The target is HemK-related putative methylase from Nanosalinarum sp., possibly a single domain of it:
Target: MVYRPREDSRLLKQAVTSLDLEDKKFLDMGTGTGYIAEAALEQGADVTAVDIDPEAVDRARDRLPSNADVIQSDLFTDVQNDFDVMAFNPPYLPESRGGSTATVSGRDGARVSQRFLGECTDHLEDDGVVVLVVSSRNGLATEGFETLCATDLWFERLKVVRVQDRF
The binder is a nanobody of 121 residues, and it begins as this sequence:
Starting binder: QVQLQESGGGLVQPGGSLRLSCAASGRTFGATAMSWFRQAPGKEREFVAVAYWRLGLTFYADSVQGRFTVSRDDAKNTVYLQMNSLKPEDTAVYYCAITISGRRSSRLIYWGQGTQVTVSS

Modelled complex:
């Protein structure tokens, strides 16, 4: 399937390129083709790119130089390192498909986001930050968090927010 | 181990409010989130809300956003669910859960016993 970057991926890239990433340890969670990881490398980051899909991992390895660390993993399951910056663009899935059950198990985009947010602080360096794509439709309360960039789509507003570990 | 005790359920008229509490005791170090779920008769358990401790983020199910608010009291290890503008569809047993990060990205989830909320005229 031929897929071009979506508006959420473009917005996340815009946010990432606005950061000072020189010599920072950077995580691209859910890397797909390595689009965000490539942008972080261009900003001087030490990049780890992660995806659960082995085909995504293969595509990212083809795109990224050999000094990027590309790992197949279900979120942090096989991730050992800690990071200064994590970028996450949760997968978009239709809410009503296949039932109404919601758990902390991660069977849809909201559940994947919940798993990521519950796991990520164990892998943040001191003063580490999470850069997160948020939709006006995804139920995440973002008042009080810095918005790095935003765009309006026909059916939703997308934001990229900066979230800092408060410890 | 961790023990969770919910309270604050009861009978309320449509449009009313209730405040649920979930008190955690035992080994809560490493907790990353506390959540609310609900289960109506004959239905599967569904997500209501979660509060992430270190990040300060709160996440709500679409069906309750704008009506329910999660808050917490760290001194008491207690999370609250303020439920406003209650509808008959909110009738369920409400459960709290605590997520503790384990080794190798494992997650330990402990559940409370539940508290009944009934919205009826």
């Amino acid at each position: 399937m031929v897929y071009r970057p979506r508006e959420d991926s473009r917005l996340l890239k815009q946010a990432v390129t606005s950061l000072d990433l020189e010599d920072k340890k950077f995580l691209d969670m859910g890397t797909g083709t390595g689009y965000i990881a490539e942008a972080a490398l261009e900003q001087g980051a030490d990049v780890t790119a992660v995806d659960i899909d082995p085909e995504a991992v293969d595509r990212a390895r083809d795109r990224l130089p050999s000094n990027a660390d590309v790992i197949q993993s279900d979120l942090f399951t096989d991730v050992q390192n800690d990071f200064d910056v994590m970028a996450f663009n949760p997968p978009y899935l239709p809410e009503s498909r296949g039932g109404s059950t919601a758990t902390v198990s991660g069977r849809d985009g909201a559940r994947v986001s919940q798993r990521f947010l519950g796991e990520c602080t164990d892998h943040l360096e001191d003063d580490g930050v999470v850069v997160l794509v948020v939709s006006s439709r995804n139920g995440l309360a973002t008042e009080g968090f810095e918005t790095l960039c935003a765009t309006d789509l026909w059916f939703e507003r997308l934001k990229v927010v900066r979230v800092q570990d408060r410890f | 181990q961790v023990q969770l005790q919910e309270s604050g359920g009861g009978l309320v008229q449509p449009g009313g409010s209730l405040r649920l509490s979930c008190a955690a005791s035992g080994r809560t170090f490493g907790a990353t989130a506390m959540s609310w779920f609900r289960q109506a008769p004959g239905k599967e358990r569904e997500f209501v809300a979660v509060a992430y401790w270190r990040l300060g983020l709160t996440f709500y199910a679409d069906s309750v956003q704008g009506r329910f608010t999660v808050s917490r009291d760290d001194a008491k290890n207690t999370v609250y669910l303020q439920m406003n503008s209650l509808k008959p569809e909110d009738t369920a047993v409400y459960y709290c859960a605590i997520t503790i990060s384990g080794r190798r990205s494992s997650r330990l989830i402990y559940w409370g016993q539940g508290t009944q909320v009934t919205v009826s005229s």

Residues are counted straight along each chain, not by an antibody numbering scheme. Every structure and every change in binding described here is a computer model's prediction; none has been measured.

The site on the target centers on a helix running from A110 to H123. Beside it lie a greasy patch (L117, L140, F145, V163) and several acidic residues (D82, E119, D122, D165). In the starting model, the binder's second loop, CDR2, does most of the touching. Y52 and F59 lie along the helix, L55 and L57 point into greasy surroundings, and R54 pairs with D165. The backbones of R54, T58 and Y60 hydrogen-bond to the backbones of R166, A141 and G139. From CDR3, S101 hydrogen-bonds to D122 and R107 pairs with E119. This design is the first reference; a variant replaces it only if its predicted binding is stronger.

What does S35R + L57N do? Binder S35, in CDR1, has no steady target contact, while L57 in CDR2 nestles among target L117, L140, F145 and V163. Predicted binding is weaker, so the reference stays. The model finds no reliable placement for either new side chain. A likely reason is that asparagine is too polar for L57's greasy surroundings, though R35 may share the blame.

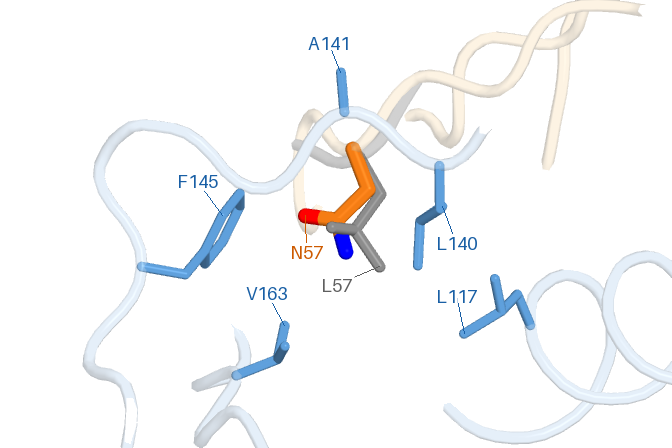
Close-up of L57N laid onto the earlier design's pose, with the old side chain gray, the new one orange and target residues, including L117, F145 and V163, blue. In every panel, a dashed line is a polar contact in that particular model; the text follows the consensus of the predictions, so the two can differ.

How does R54Q + G56N + F59N fare, all in CDR2? R54 forms a salt bridge with D165, bonds to the backbone of T121 and rests on T121 and F167. G56 only grazes F145 and R166, and F59 covers Q114, G139 and L140. The answer is weaker predicted binding, and the reference is unchanged. No dependable pose emerges. Glutamine has no charge to offer D165, which may contribute, but three replacements at once hide the main cause.

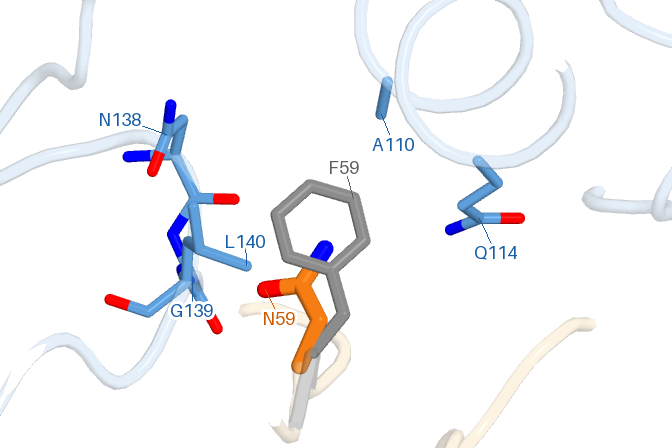
Close-up of F59N laid onto the earlier design's pose, near target Q114, G139 and L140.

Can CDR2 take L57I + T58S + F59E? L57 sits in the greasy patch, T58 holds A141 backbone to backbone, and F59 lies over Q114, G139 and L140. Predicted binding is again weaker, and the reference stands. The model cannot place the new residues with confidence. Putting a charged glutamate where an aromatic ring met L140 is a plausible cause, but the trial does not separate it from the two gentler replacements.

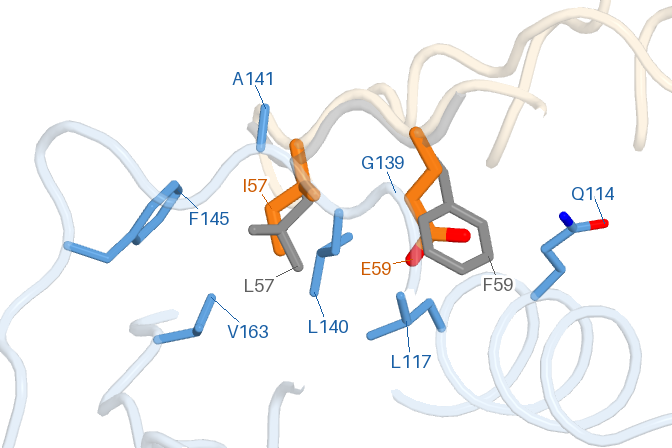
Close-up of L57I and F59E laid onto the earlier design's pose, with target Q114, L117, L140 and F145 among those drawn.

If F59 does not suit a negative charge, would a positive one do in F59R + R104K? F59 has the same neighbors as before, and R104, in CDR3, has no steady contact in this reference. Predicted binding is weaker, and both replacements are dropped. There is no trustworthy pose to read. Arginine, like glutamate, gives up the greasy ring, which probably matters beside L140; K104's share is unknown.

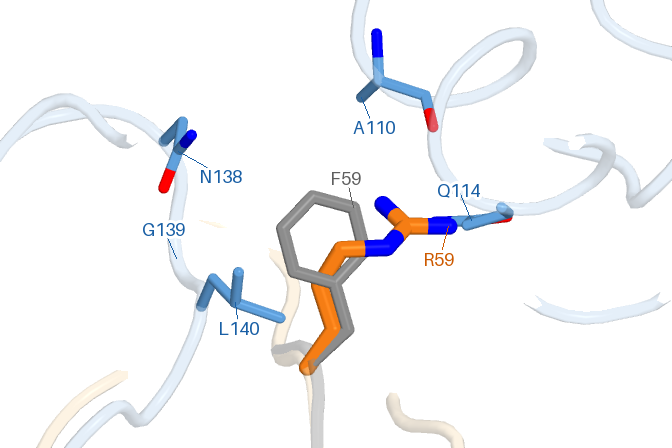
Close-up of F59R laid onto the earlier design's pose, near target A110, Q114, G139 and L140.

Now consider Y52F + R103G. Y52, in CDR2, lies on Q114, L117 and G118 and hydrogen-bonds to the backbone of Q114; R103, in CDR3, has no steady contact. Is that hydrogen bond worth keeping? Predicted binding is stronger without it, and both replacements join the reference. F52 keeps all three packing partners, and G103 just reaches D122. Elsewhere, R104 gains a salt bridge with D82 and a hydrogen bond to H123, and Q65 now rests on G139. Perhaps the ring's packing counts for more than its hydroxyl, but the new R104 contacts could equally explain the gain.

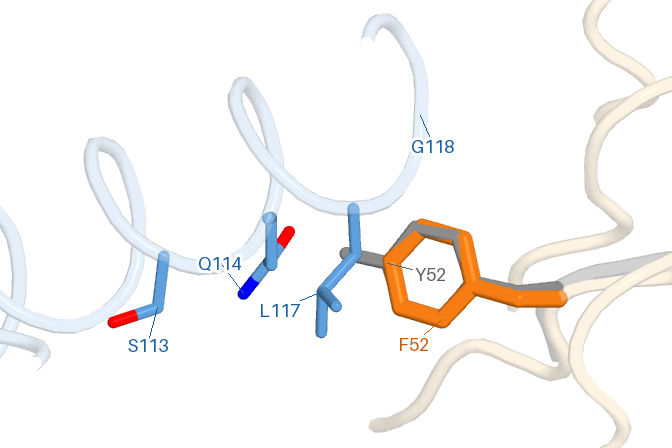
Close-up of Y52F beside target S113, Q114, L117 and G118.

Next comes L57S + S101H + R107D, one replacement in CDR2 and two in CDR3. In the new reference L57 touches L117, F145 and V163, S101 hydrogen-bonds to D122, and R107 lies against G118 and E119 while bonding to the backbone of G118. What follows? Predicted binding is far weaker, and the reference is kept. No confident arrangement is found. Aspartate would bring negative charge toward E119, a likely penalty, though L57S and S101H may cost as much or more.

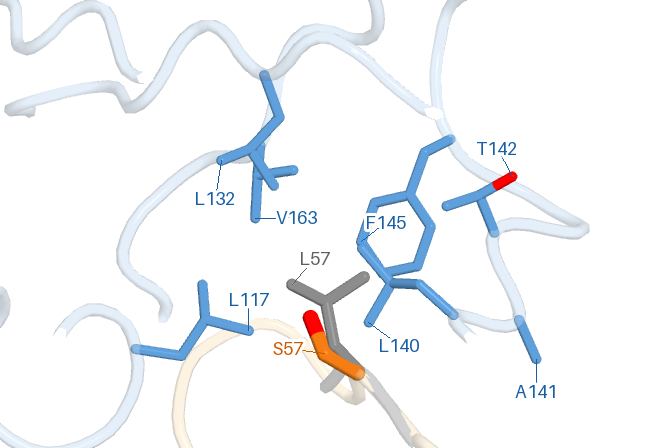
Close-up of L57S laid onto the earlier design's pose, with target L117, L140, F145 and V163 among those drawn.

Do larger or different rings help in L55F + F59H + G103K? In the reference, L55 contacts L117, T121 and V163; F59 spreads over A110, Q114, N138, G139 and L140; G103 is only near D122. Predicted binding is far weaker, and none of the three is kept. Their contacts cannot be read reliably. Histidine is still aromatic but more polar than phenylalanine, so it may suit L140 poorly; the bulkier F55 is another suspect.

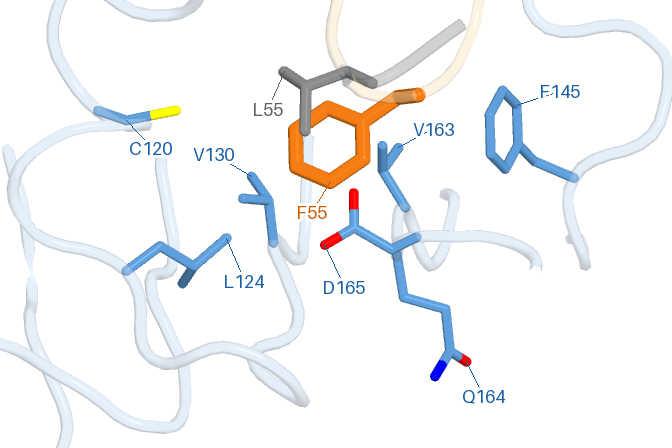
Close-up of L55F near target C120, L124, V130, F145 and V163.

What about T58I + G102V + S105G? T58's known contact is its backbone bond to A141. In CDR3, G102 has no steady contact and S105 only brushes F76 and T77. Predicted binding is stronger, and all three replacements are carried forward. I58 keeps the backbone bond, V102 still touches nothing steadily, and G105 shifts its light contact to D122. These small differences do not explain the improvement, nor show which replacement brings it.

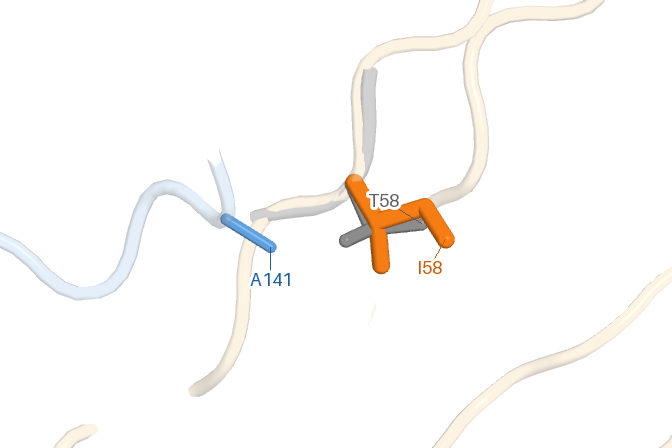
Close-up of T58I beside target A141.

How much side chain does position 57 need? The test is L57A + I58T, which also returns position 58 to its original residue. L57 touches L117, L140, F145 and V163, and I58 bonds to A141 through its backbone. Predicted binding is far weaker, so the reference keeps L57 and I58. This time the contacts are readable: A57 reaches only F145, T58 retains its backbone bond, and F59 loses G139. Alanine is probably too small to fill leucine's place, although I58T may add to the loss.

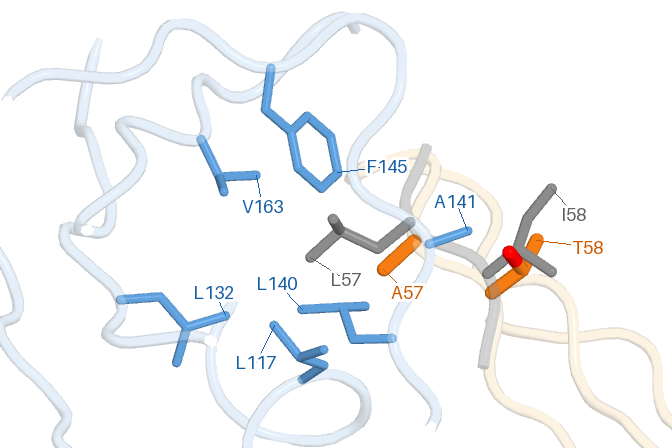
Close-up of L57A and I58T, with target L117, L140, A141, F145 and V163 among those drawn.

Can R54M + L55Y hold the same ground? R54 pairs with D165, rests on T121 and F167 and shares a backbone bond with R166, while L55 meets L117, T121 and V163. Predicted binding is far weaker, and the pair is rejected. The model offers no firm pose. Methionine is long but uncharged, so it cannot replace the salt bridge with D165; Y55, larger and more polar than leucine, may also do harm.

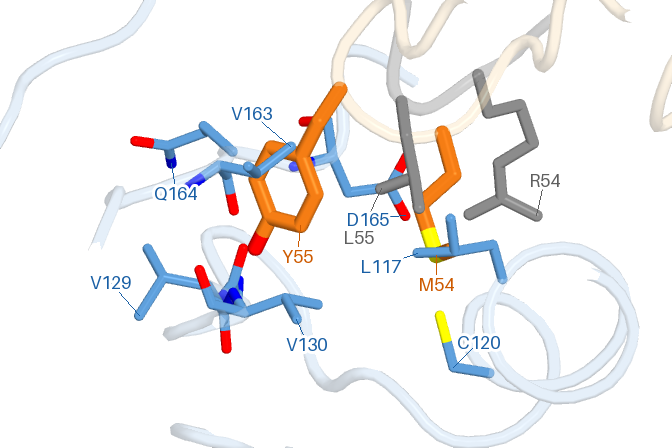
Close-up of L55Y and R54M laid onto the earlier design's pose, near target L117, V130, V163 and D165.

Does restoring the tyrosine help, in F52Y + G56A + G103F? F52 covers Q114, L117 and G118, G56 grazes F145 and R166, and G103 lightly meets D122. Predicted binding is weaker, and F52, G56 and G103 remain. Y52 does regain its hydrogen bond to the backbone of Q114, but it no longer packs on that residue. V50 also loses Q114, L55 loses L117, and F103 finds no steady partner. The regained bond apparently does not repay the lost packing, though all three replacements could contribute.

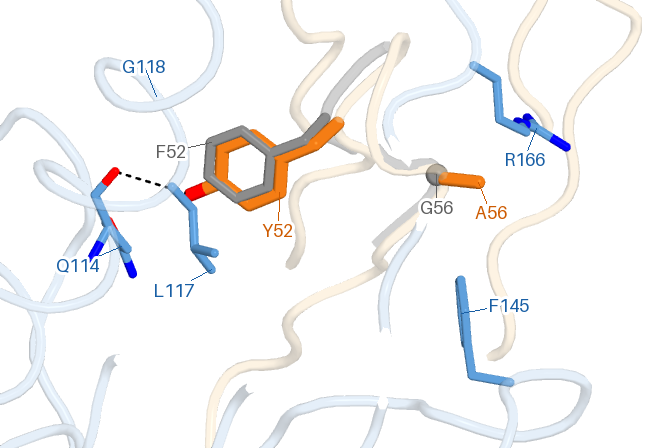
Close-up of F52Y and G56A near target Q114, L117, G118, F145 and R166.

What if the charge at position 54 is reversed, in R54D + G56E + L57V? R54 pairs with D165, G56 stays near F145 and R166, and L57 occupies the greasy patch. Predicted binding is far weaker, and the reference is untouched. No pose is reliable enough to describe. D54 would face D165 with like charge, the simplest likely reason, but G56E and the shorter V57 are changed alongside it.

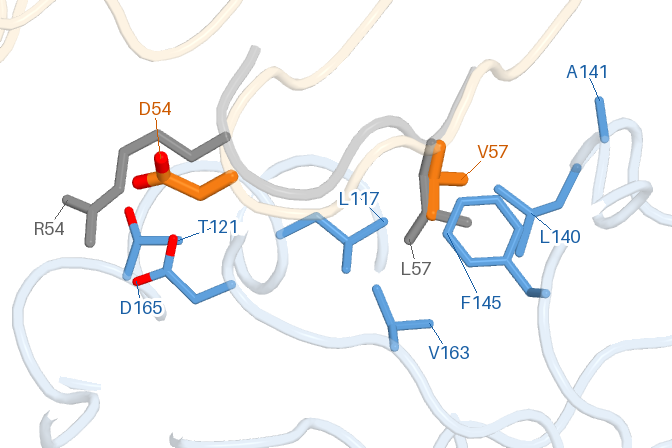
Close-up of L57V and R54D laid onto the earlier design's pose, with target L117, F145, V163 and D165 among those drawn.

Suppose the ring at position 52 disappears, in F52G + G56N + I58V. F52 lies on Q114, L117 and G118, G56 has only its light touch on F145 and R166, and I58 holds A141 by its backbone. Is the loop still predicted to bind as well? No: predicted binding is far weaker, and F52, G56 and I58 stay. No placement is confident. Glycine has no side chain to cover the helix, probably a serious loss, but the effects of N56 and V58 remain unseparated.

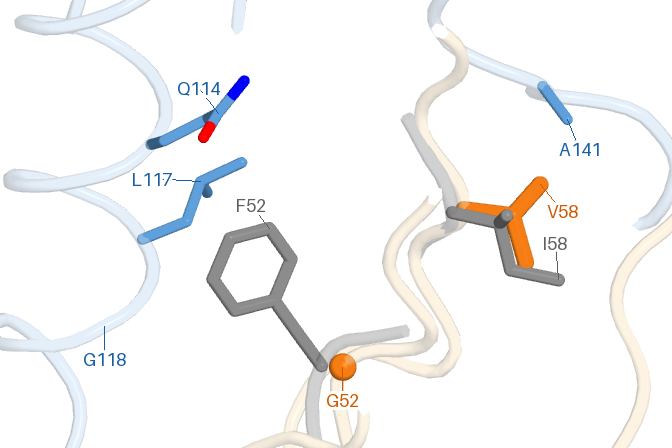
Close-up of F52G and I58V laid onto the earlier design's pose, near target Q114, L117, G118 and A141.

Would a more polar ring serve, in F52H + I58R? The old residues make the same contacts as in the previous question: F52 along the helix, I58 to A141. Predicted binding is far weaker, and both are discarded. Again the new contacts cannot be trusted. Histidine may pack less well than phenylalanine against L117, but the charge added by R58 could be just as damaging.

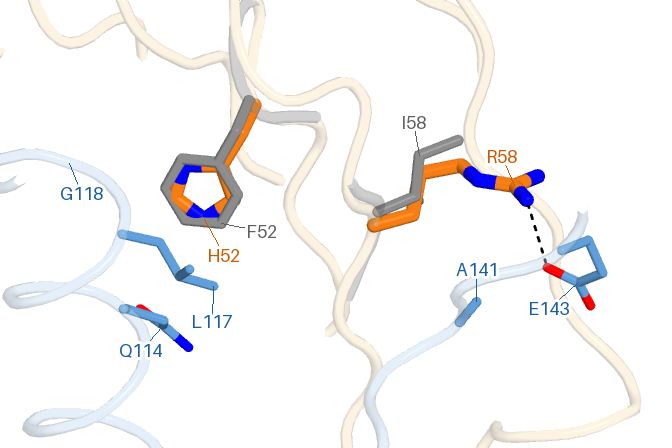
Close-up of F52H and I58R near target Q114, L117, G118, A141 and E143.

Attention turns to CDR1 with F29E + T32V. F29 has no steady target contact, and T32 only skims G118. What happens? Predicted binding is stronger, and E29 and V32 enter the reference. V32 now packs against G118, while E29 still touches nothing steadily; L55 loses its contact with L117. Valine's greasier side chain may favor the closer contact, but F29E cannot be ruled out as the source of the gain.

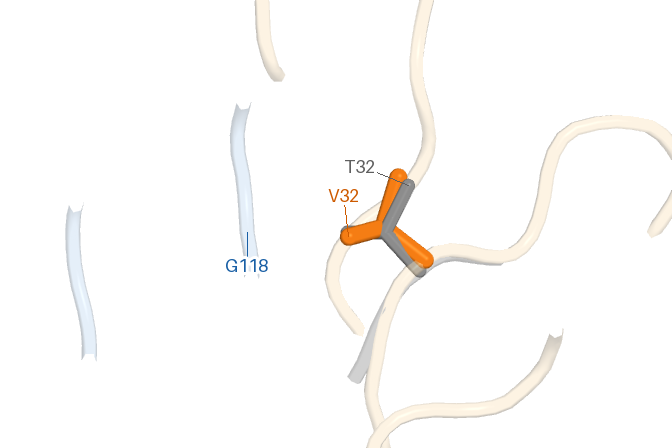
Close-up of T32V beside target G118.

Can residues that touch nothing still matter? In G30N + A33S, both CDR1 positions lack steady target contacts. Predicted binding is stronger, and both replacements are kept. Yet N30 and S33 make no steady contact either. The interface therefore gives no reason for the improvement, and the two effects cannot be told apart.

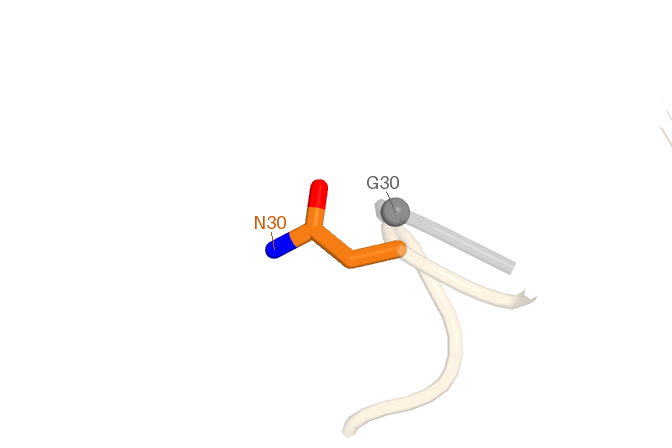
Close-up of G30N, with no target residue near enough to be drawn.

Is a smaller greasy residue enough at position 55, in L55V + G105H? L55 now touches T121, V130, V163 and D165, and G105 makes a backbone hydrogen bond to D122. Predicted binding is weaker, so L55 and G105 stay. V55 keeps only V163. H105 exchanges its bond to D122 for hydrogen bonds to H123 and the backbone of F76, plus packing on T77. Q65 gains G139, but F59 loses A110. Valine's shorter side chain probably leaves part of leucine's space unfilled, though H105 may contribute.

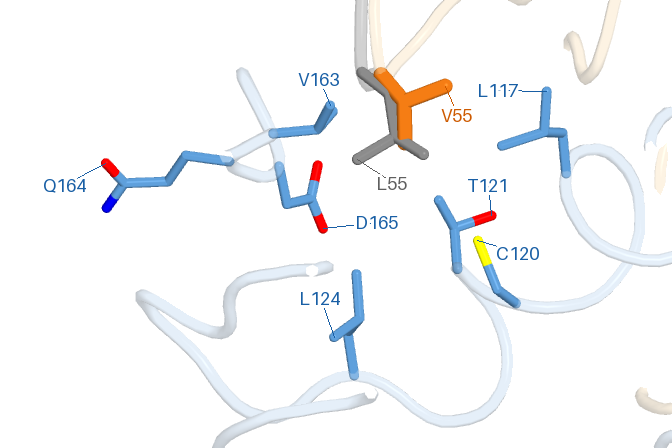
Close-up of L55V near target L117, T121, L124, V163 and D165.

Finally for these loops, what does F52Y + R104S change? F52 packs on Q114, L117 and G118. R104 pairs with D82, rests on and bonds to H123, and hydrogen-bonds to the backbones of Q80 and D122. Predicted binding is weaker, and the reference holds. Y52 again gains a bond to the backbone of Q114 but loses packing there, and S104 has no steady contact. V50 loses Q114, and F59 loses S113 and L117. Serine is short and uncharged, so it cannot replace arginine's pairing with D82; Y52 may add its own cost.

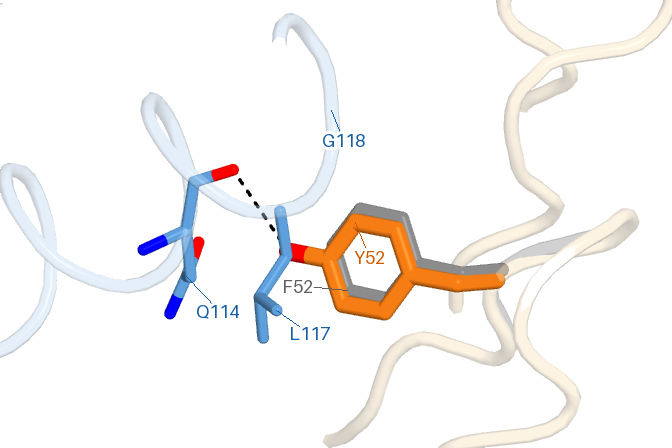
Close-up of F52Y near target Q114, L117 and G118.

The overall best design is therefore the reference carrying Y52F, R103G, T58I, G102V, S105G, F29E, T32V, G30N and A33S. Its predicted binding is far stronger than the starting design's, and its modelled interface is confident.
Best binder: QVQLQESGGGLVQPGGSLRLSCAASGRTENAVSMSWFRQAPGKEREFVAVAFWRLGLIFYADSVQGRFTVSRDDAKNTVYLQMNSLKPEDTAVYYCAITISVGRGSRLIYWGQGTQVTVSS

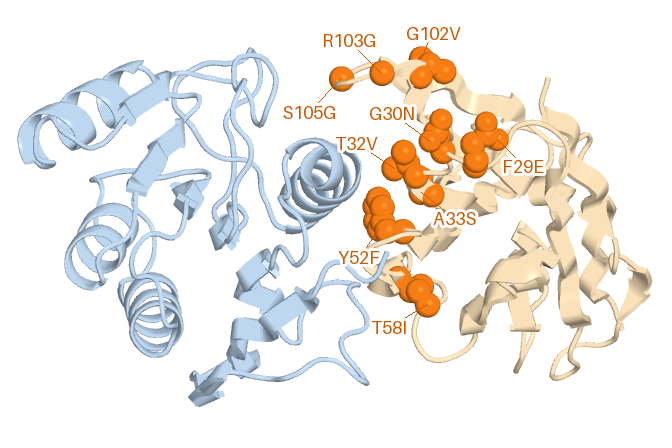
The whole final complex, with the target pale blue, the binder pale orange and the side chains that differ from the start shown as orange spheres.

What does this target want from a binder? The predictions favor greasy side chains in the middle of CDR2. Position 57 keeps leucine against L117, L140, F145 and V163; asparagine, isoleucine, serine, alanine and valine all appear in weaker variants. Position 55 also keeps leucine, with phenylalanine, tyrosine and valine all in losing sets. Position 59 favors phenylalanine over asparagine, glutamate, arginine or histidine. None of these replacements is tested alone, so the pattern is suggestive rather than proven.

At position 52, a flat greasy ring looks best. Phenylalanine arrives with a gain, and both returns to tyrosine come with losses, as do glycine and histidine, always with other replacements present. A hydrogen bond gained there does not seem to make up for poorer packing.

Positive charge suits two places: R54 opposite D165, and R104 beside D82. Uncharged or negative replacements at 54 accompany losses, as does serine at 104. Even lysine at 104 sits in a weaker set, though F59R is there too. R107 probably benefits from its acidic surroundings, but it is changed only once, among others.

The backbone bonds from 54, 58 and 60 to R166, A141 and G139 line CDR2 up with the target and are worth preserving. Isoleucine at 58 and glycines at 103 and 105 belong to winning sets, while glycine at 56 survives every attempt to replace it. The changes at 29, 30, 32 and 33 also come with gains, but only V32 has a visible contact to help explain them. The predictions advise against polar or charged residues in the greasy patch, undersized ones at 55 and 57, and lost positive charge near D165 and D82.